The surface this nanobody covers is made mostly of loops, with a patch of proline and phenylalanine side chains, several polar neighbors and a tyrosine on a nearby strand. It belongs to an archaeal ChsH2 rubredoxin-like zinc ribbon domain-containing protein. All structures and binding effects described here are computed predictions, and none has been measured in an experiment.

Target sequence: MNFDTELENGNFIVAECKHCQKIVWPPSDFCNKCFRDVSWRKGAHEGKIIEFSRKNDSYFCLIEIEKSIRLIGKLSRGIPVEGQQVKIEKCGIENKNYNFEISLL

Starting nanobody sequence: QVQLQESGGGLVQAGGSLRLSCAASGRTFGIVNMGWFRKAPGKEREFVAAINSNDGAIYYADSVKGRFAFSRDNAKNTVYLQMNSLKPEDTAVYYCVAAVIVLTSSGTPLAYVYWGQGTQVTVSS

Predicted structure:
């Protein structure tokens, strides 16, 4: 498993269960449904806004990617609307937390 | 932060039965899977059986279906593996394994996997 290493390098990858054929989120070497092994691939970077909140000059958006991944992305430009399409522009790890920056599409 | 304590291993003749137990303690509130894996000398570790905590579904490896029965006691955070019709090829160290999902302060879920120390099962011909 190399999710953290890949994310630190700016690469967003996702796990799929070899048995269930479902996306495993949060990422893990074991499926959270059937507990079998996973395979890794590049994750989609487009998603949609489920909800959001404002902090200072930025919005923090809960976004959904590939129908089953939920993560928080920081939006620095524009005003989000629920259901709006977004794209992951950058990803990484900051202070031991996953960090995603997004833009409106 | 989850501790797993296995018991019930031992030596048994082919055709016999054993019941393994695994008790979880510590911060157990986020456990989403519990199950059993096994490791025989010279082989990679192998999935045996597991339960999904959300829907109660139980999964078995093909090699043990019909012979092994998995069960859970939610009140004690304990899972069991009833092993019947044992064969010499079932000889292995059996590990209890638990997966936990927690949320970070930013709302991001993280998965952690915890392993017990293992219990030896030896099936003689």
């Amino acid at each position: 498993m190399n999710f953290d290493t890949e994310l630190e390098n700016g690469n967003f990858i996702v796990a799929e269960c070899k048995h269930c054929q479902k996306i495993v989120w949060p990422p893990s070497d074991f499926c959270n449904k059937c507990f079998r092994d996973v395979s890794w691939r590049k994750g989609a970077h487009e998603g949609k806004i489920i909800e959001f909140s404002r902090k200072n000059d930025s919005y923090f958006c809960l976004i959904e990617i590939e129908k089953s991944i939920r993560l928080i992305g920081k939006l620095s430009r524009g005003i989000p609307v629920e259901g709006q399409q977004v794209k992951i522009e950058k990803c990484g790890i900051e202070n031991k937390n996953y960090n995603f920056e997004i833009s409106l599409l | 932060q989850v501790q797993l304590q296995e018991s019930g291993g031992g030596l048994v003749q082919a055709g016999g039965s054993l019941r393994l137990s695994c008790a979880a303690s510590g911060r157990t509130f986020g456990i989403v899977n519990m199950g059993w894996f096994r490791k025989a000398p010279g082989k990679e570790r192998e999935f045996v059986a597991a339960i999904n905590s959300n829907d109660g579904a139980i999964y078995y490896a093909d090699s043990v279906k019909g012979r092994f029965a998995f069960s859970r006691d939610n009140a004690k955070n304990t899972v069991y593996l009833q092993m019947n019709s044992l064969k010499p090829e079932d000889t292995a160290v059996y590990y209890c394994v638990a997966a936990v999902i927690v949320l970070t302060s930013s709302g991001t879920p993280l998965a952690y996997v915890y392993w017990g120390q293992g219990t030896q099962v030896t099936v003689s011909s």

Residues are numbered sequentially along each chain, without an antibody numbering scheme. Each variant is made from the working design, the best one so far, and compared with it.

## Position 57 in CDR2

What happens on changing binder Ala57 to Gly, where the alanine makes no steady contact with the target?

The replacement is predicted to weaken binding greatly, and the variant cannot be placed on the target with confidence. The contacts do not explain this, though glycine may make the loop too flexible. Alanine stays.

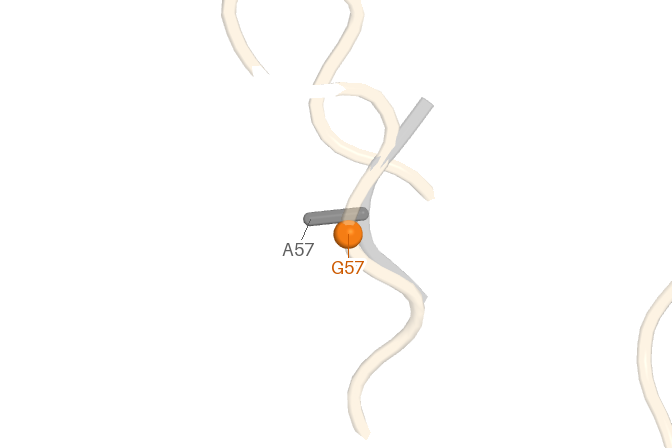
Ala57 to Gly, laid onto the earlier design's pose, with the old side chain gray and the new one orange; target residues, blue in other close-ups, are too distant to be drawn. Each close-up shows one of several predicted models, with close polar atoms joined by dashes; a bond that most other predictions lack is treated as absent in the text.

## Positions 33 and 109

Binder Asn33, in CDR1, rests against target Asn32 and Phe35 and hydrogen-bonds to the backbone of target Lys33, while binder Pro109, in CDR3, lies against target Pro26. What follows from changing Asn33 to Leu and Pro109 to His together?

Predicted binding becomes much weaker, and no reliable complex emerges. Leucine cannot make the side-chain hydrogen bond, and histidine lacks proline's backbone restraint, but this variant cannot separate their effects. The pair is not kept.

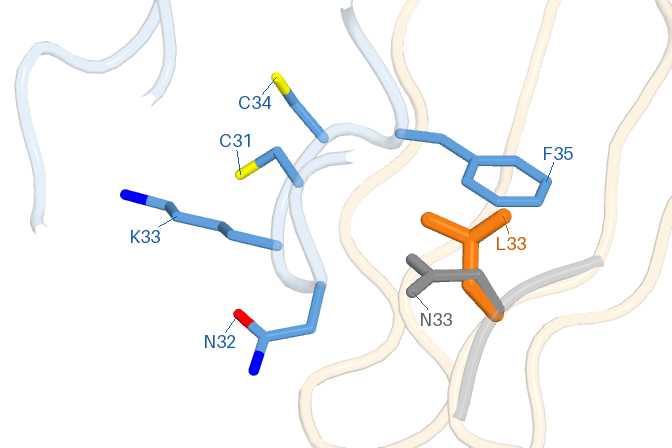
Asn33 to Leu, laid onto the earlier design's pose, with target residues Cys31 through Phe35.

## Position 106 in CDR3

Binder Ser106 only grazes target Ile72. How does changing Ser106 to Leu affect the design?

It is predicted to leave binding about the same. The leucine finds no steady partner, and binder Tyr59 loses its contact with target Lys33. Position 106 probably lies too far toward the rim for added hydrophobic surface to be buried, and serine remains.

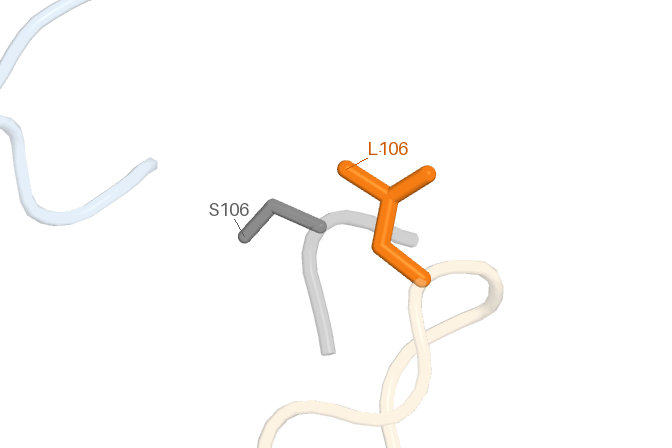
Ser106 to Leu, with no target residue near enough to be drawn.

## Positions 33 and 108

What comes of changing binder Asn33 to Tyr and Thr108 to Tyr? The asparagine meets target Asn32, Lys33 and Phe35, and the CDR3 threonine leans on target Tyr98.

Together they are predicted to weaken binding sharply, leaving the nanobody's placement uncertain. Either large ring could crowd a site that held a small side chain, but neither is tested alone. Both are dropped.

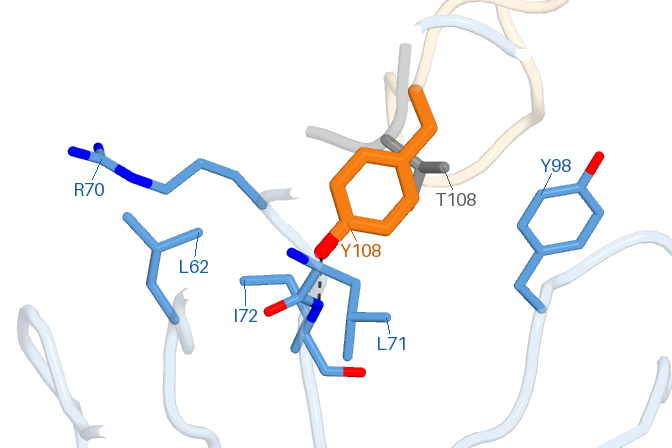
Thr108 to Tyr, with target Leu62, Arg70, Leu71, Ile72 and Tyr98.

## Glycine at position 33

Binder Asn33 supplies both a hydrogen bond to target Lys33 and packing against target Asn32 and Phe35. What does changing Asn33 to Gly do?

Binding is predicted to weaken. Glycine just brushes target Phe35, and binder Phe37 and Val97 also lose contact with that ring. This suggests that a side chain at position 33 helps seat the target's phenylalanine among its other partners. The working design is unchanged.

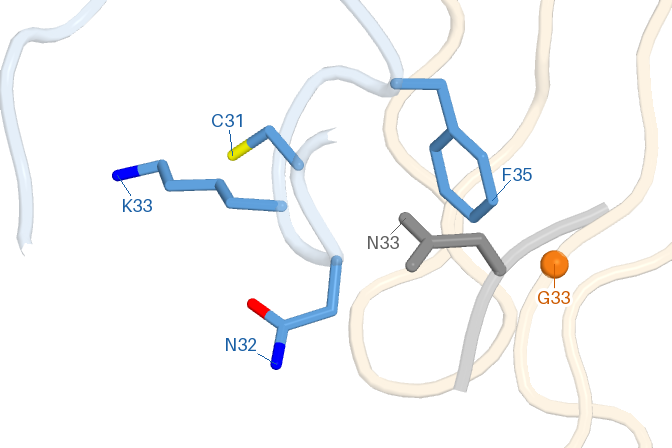
Asn33 to Gly, with target Cys31, Asn32, Lys33 and Phe35.

## Positions 59 and 109

In CDR2, binder Tyr59 lies against target Lys33 and Cys34, and in CDR3, binder Pro109 meets target Pro26. How does the design respond to changing Tyr59 to Arg and Pro109 to Ile?

The prediction is for far weaker binding, with no dependable arrangement of the two proteins. Arginine may be unwelcome near the target's positive Lys33 and Arg36, and branched isoleucine may distort CDR3. Their shares of the loss are unknown, and neither is carried forward.

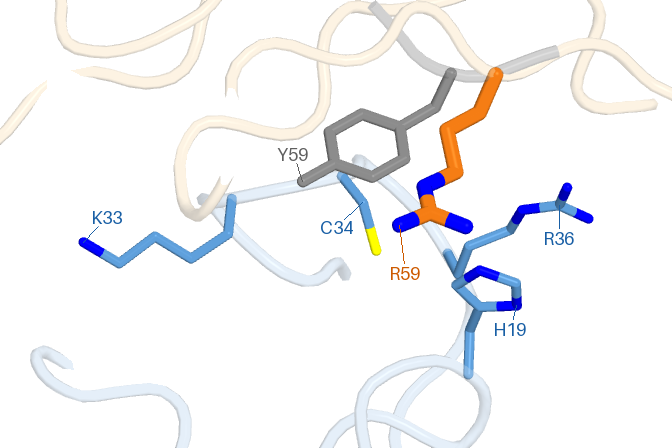
Tyr59 to Arg, with target His19, Lys33, Cys34 and Arg36.

## Lysine at position 59

What if the only replacement is binder Tyr59 to Lys, exchanging the ring that covers target Lys33 and Cys34 for a flexible, charged chain?

This is predicted to weaken binding greatly, and the modelled complex is too uncertain to show new contacts. A plausible reason is that lysine offers the cysteine less nonpolar cover while bringing positive charge close to the target's own lysine. Tyrosine is retained.

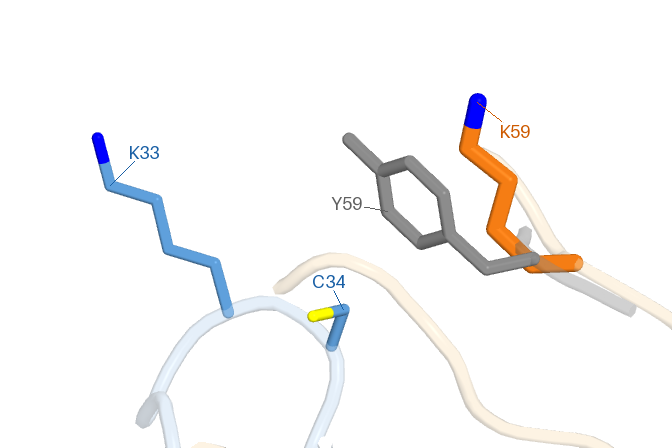
Tyr59 to Lys, with target Lys33 and Cys34.

## Position 35 in CDR1

Binder Gly35 makes only glancing contact with target Phe35. What is the effect of changing Gly35 to Leu?

A large weakening of binding is predicted, and the nanobody finds no convincing position. Glycine's lack of a side chain probably leaves room for the target's ring, room that leucine would fill. A light contact need not mean spare space. Glycine stays.

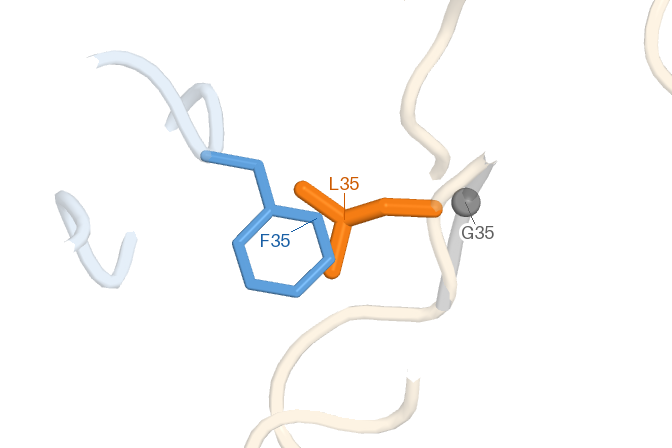
Gly35 to Leu, laid onto the earlier design's pose, with target Phe35.

## Proline at position 33

How does changing binder Asn33 to Pro play out, given the asparagine's contacts with target Asn32, Lys33 and Phe35?

The variant is predicted to bind much more weakly and yields no trustworthy complex. Proline removes a backbone NH and restricts the chain's angles, which may deform CDR1 where it meets the target. It is not adopted.

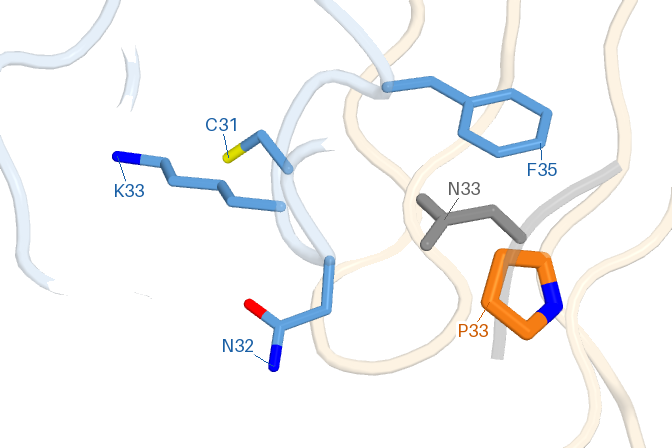
Asn33 to Pro, laid onto the earlier design's pose, with target Cys31, Asn32, Lys33 and Phe35.

## Position 101 in CDR3

Binder Ile101 sits against target Pro26. What results from changing Ile101 to Val, a similar side chain with one carbon fewer?

Predicted binding weakens severely, and the variant has no reliable placement. Isoleucine's extra reach may be needed to meet the target's loop, although a single contact hardly accounts for so large an effect. Isoleucine remains.

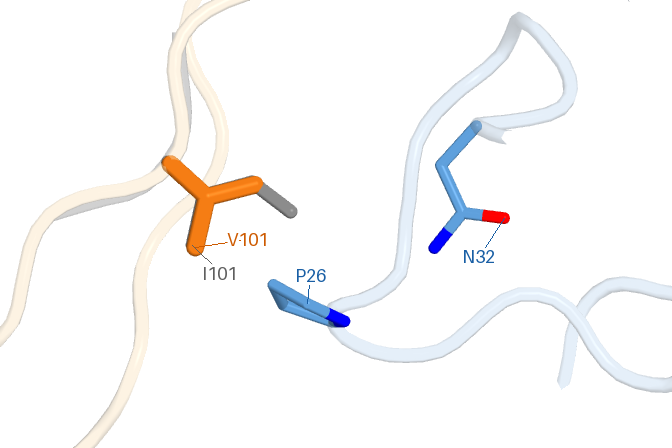
Ile101 to Val, with target Pro26 and Asn32.

## Valine at position 109

What does changing binder Pro109 to Val do by itself, where the proline touches target Pro26?

It is predicted to weaken binding greatly, and no new contacts can be assigned with confidence. Valine is nonpolar and close to proline in size, so the trouble may be its shape: branching next to the backbone could disfavor this bend in CDR3. The working design keeps proline.

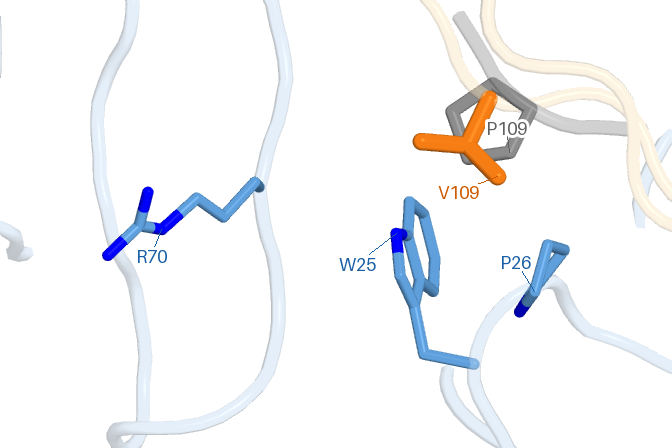
Pro109 to Val, with target Trp25, Pro26 and Arg70.

## Leucine at position 33

Binder Asn33 still touches target Asn32 and Phe35 and hydrogen-bonds to the backbone of target Lys33. What happens when Asn33 to Leu is the sole replacement?

Leucine is predicted to strengthen binding, and it enters the working design. It fits against all three target residues, and binder Ile101 gains a contact with target Asn32, although binder Asn52 loses its hydrogen bond to that residue's backbone.

Close packing by a medium-sized nonpolar side chain appears to outweigh the lost hydrogen bonds. The result also points to Pro109 to His, alone or in combination, as the problem in the earlier pair.

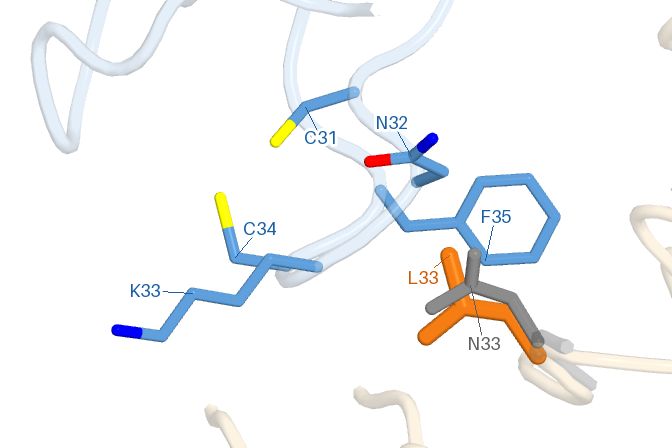
Asn33 to Leu, with target Cys31, Asn32, Lys33, Cys34 and Phe35.

## Position 110 in CDR3

How does the design fare on changing binder Leu110 to Arg, where the leucine rests on target Tyr98?

Binding is predicted to strengthen, so Arg110 is carried forward with Leu33. The arginine still lies against target Tyr98, adds a hydrogen bond to it and forms a salt bridge with target Asp4. Its long aliphatic stem probably does leucine's job, while its charged tip reaches polar partners that leucine cannot use.

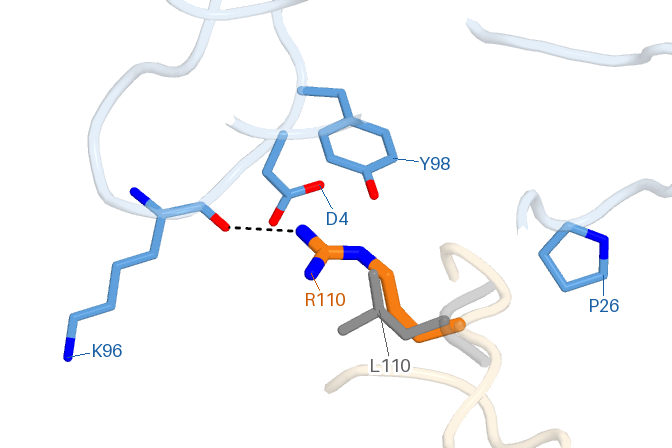
Leu110 to Arg, with target Asp4, Pro26, Lys96 and Tyr98.

## Valine at position 59

In the working design, binder Tyr59 now touches just Cys34 on the target. What follows from changing Tyr59 to Val?

The replacement is predicted to weaken binding by a wide margin. Valine has no steady target contact, and two hydrogen bonds disappear: binder Asn52 to the backbone of target Lys33, and the backbone of binder Tyr60 to target Arg36. A new one between binder Thr104 and target Asn97 does not compensate. Valine seems too short to reach the cysteine, loosening this edge of the interface, and tyrosine stays.

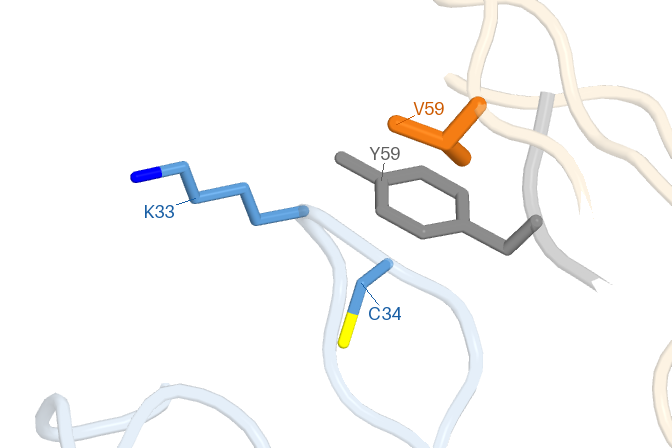
Tyr59 to Val, with target Lys33 and Cys34.

## Positions 99 and 103

Within CDR3, binder Ala99 touches target Phe35, while binder Leu103 has no lasting contact with the target. What comes of changing Ala99 to Leu and Leu103 to Thr?

The pair is predicted to strengthen binding, and both join the working design. Leu99 reaches target Phe30 and Asn32 as well as Phe35, whereas Thr103 also lacks a steady partner. Fuller packing against the two target rings is a likely explanation, but neither replacement is isolated, so the gain belongs to the pair.

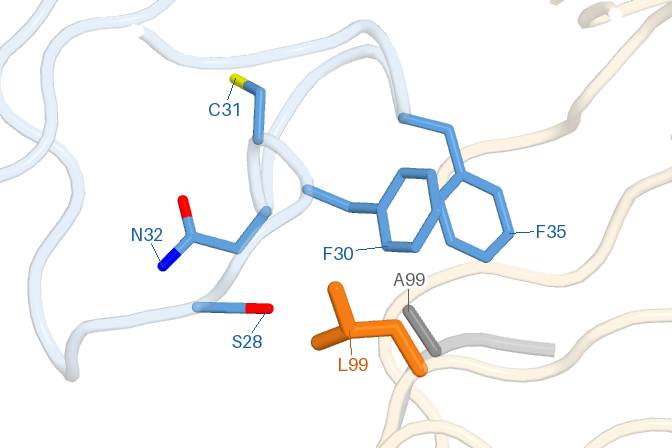
Ala99 to Leu, with target Ser28, Phe30, Cys31, Asn32 and Phe35.

## Glutamine at position 109

With binder Pro109 still against target Pro26, what is the effect of changing Pro109 to Gln?

Predicted binding is essentially unchanged, and proline is retained. Glutamine keeps the contact with target Pro26, so the binder's ring seems dispensable here. A chain unbranched near the backbone may suit the loop better than valine does, though the two are tested in different working designs.

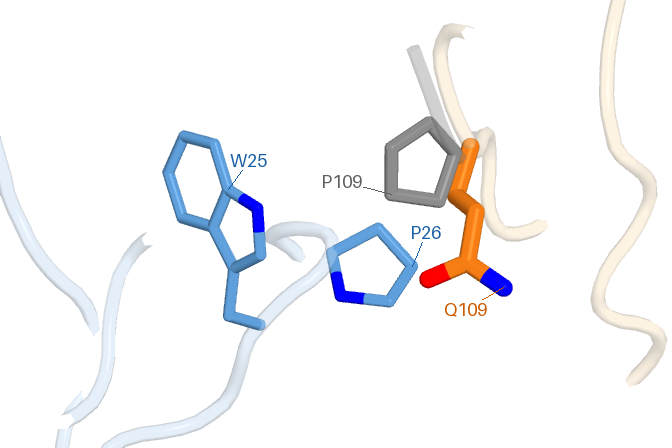
Pro109 to Gln, with target Trp25 and Pro26.

## Methionine at position 59

What does changing binder Tyr59 to Met do, where the tyrosine covers target Cys34?

It is predicted neither to strengthen nor to weaken binding appreciably, so tyrosine remains. Methionine preserves the contact with the cysteine. Set beside lysine and valine, it suggests that this position needs reach and an uncharged surface more than an aromatic ring.

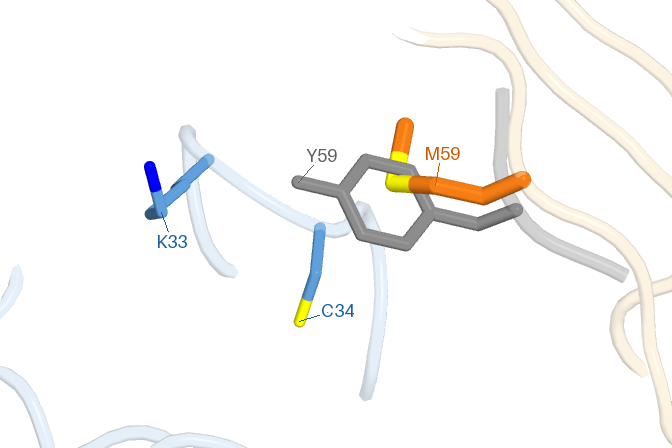
Tyr59 to Met, with target Lys33 and Cys34.

## Phenylalanine at position 99

Binder Leu99 contacts target Phe30, Asn32 and Phe35. How does the design respond to changing Leu99 to Phe?

Binding is predicted to stay about level. Phenylalanine keeps those contacts and extends to target Ser28. Leucine probably fills the useful space already, so touching a small polar residue adds little. The working design keeps leucine.

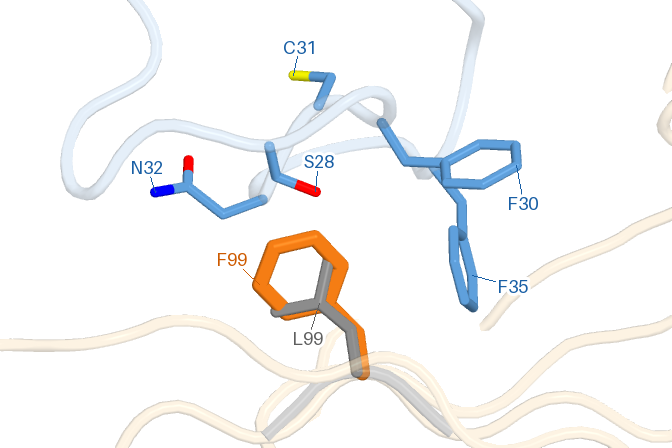
Leu99 to Phe, with target Ser28, Phe30, Asn32 and Phe35.

## The final design

The best design overall carries Asn33 to Leu, Ala99 to Leu, Leu103 to Thr and Leu110 to Arg. It is predicted to bind far more strongly than the starting nanobody, and its interface is modelled with confidence.

Final sequence: QVQLQESGGGLVQAGGSLRLSCAASGRTFGIVLMGWFRKAPGKEREFVAAINSNDGAIYYADSVKGRFAFSRDNAKNTVYLQMNSLKPEDTAVYYCVALVIVTTSSGTPRAYVYWGQGTQVTVSS

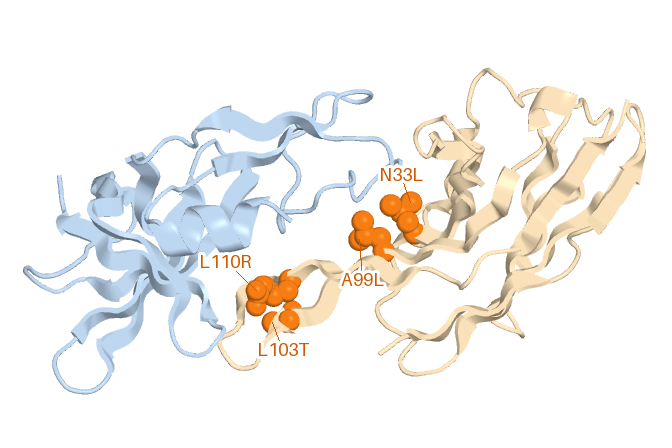
The whole final complex, with the target pale blue, the binder pale orange and the side chains that differ from the start as orange spheres.

## What this target wants from a binder

The predictions favor a close-fitting nonpolar surface around target Phe30 and Phe35. Binder Leu33, Phe37, Phe47, Ala50, Val97 and Leu99 surround Phe35, with Gly35 apparently leaving room for it, while binder Phe37, Leu99, Val113 and Trp115 meet Phe30. Leucine does best of the residues tried at position 33. At position 99, leucine and phenylalanine serve about equally, both alongside Thr103.

Around this core, binder Ile101, Pro109 and Ala111 cover target Pro26, with glutamine tolerated at 109. Target Cys34 is best met by a long, uncharged side chain at binder position 59, either tyrosine or methionine. Polar groups are favored where they have partners: binder Asn52 hydrogen-bonds to the backbone of target Lys33, and binder Arg110 engages target Asp4, Tyr98 and, in the final model, the backbone of Lys96.

On the binder, the predictions argue against glycine or proline at 33, leucine's bulk at 35, glycine at 57, lysine or valine at 59, and valine at 101 or 109. They favor added size or charge only where the target offers space to fill or a complementary group to meet.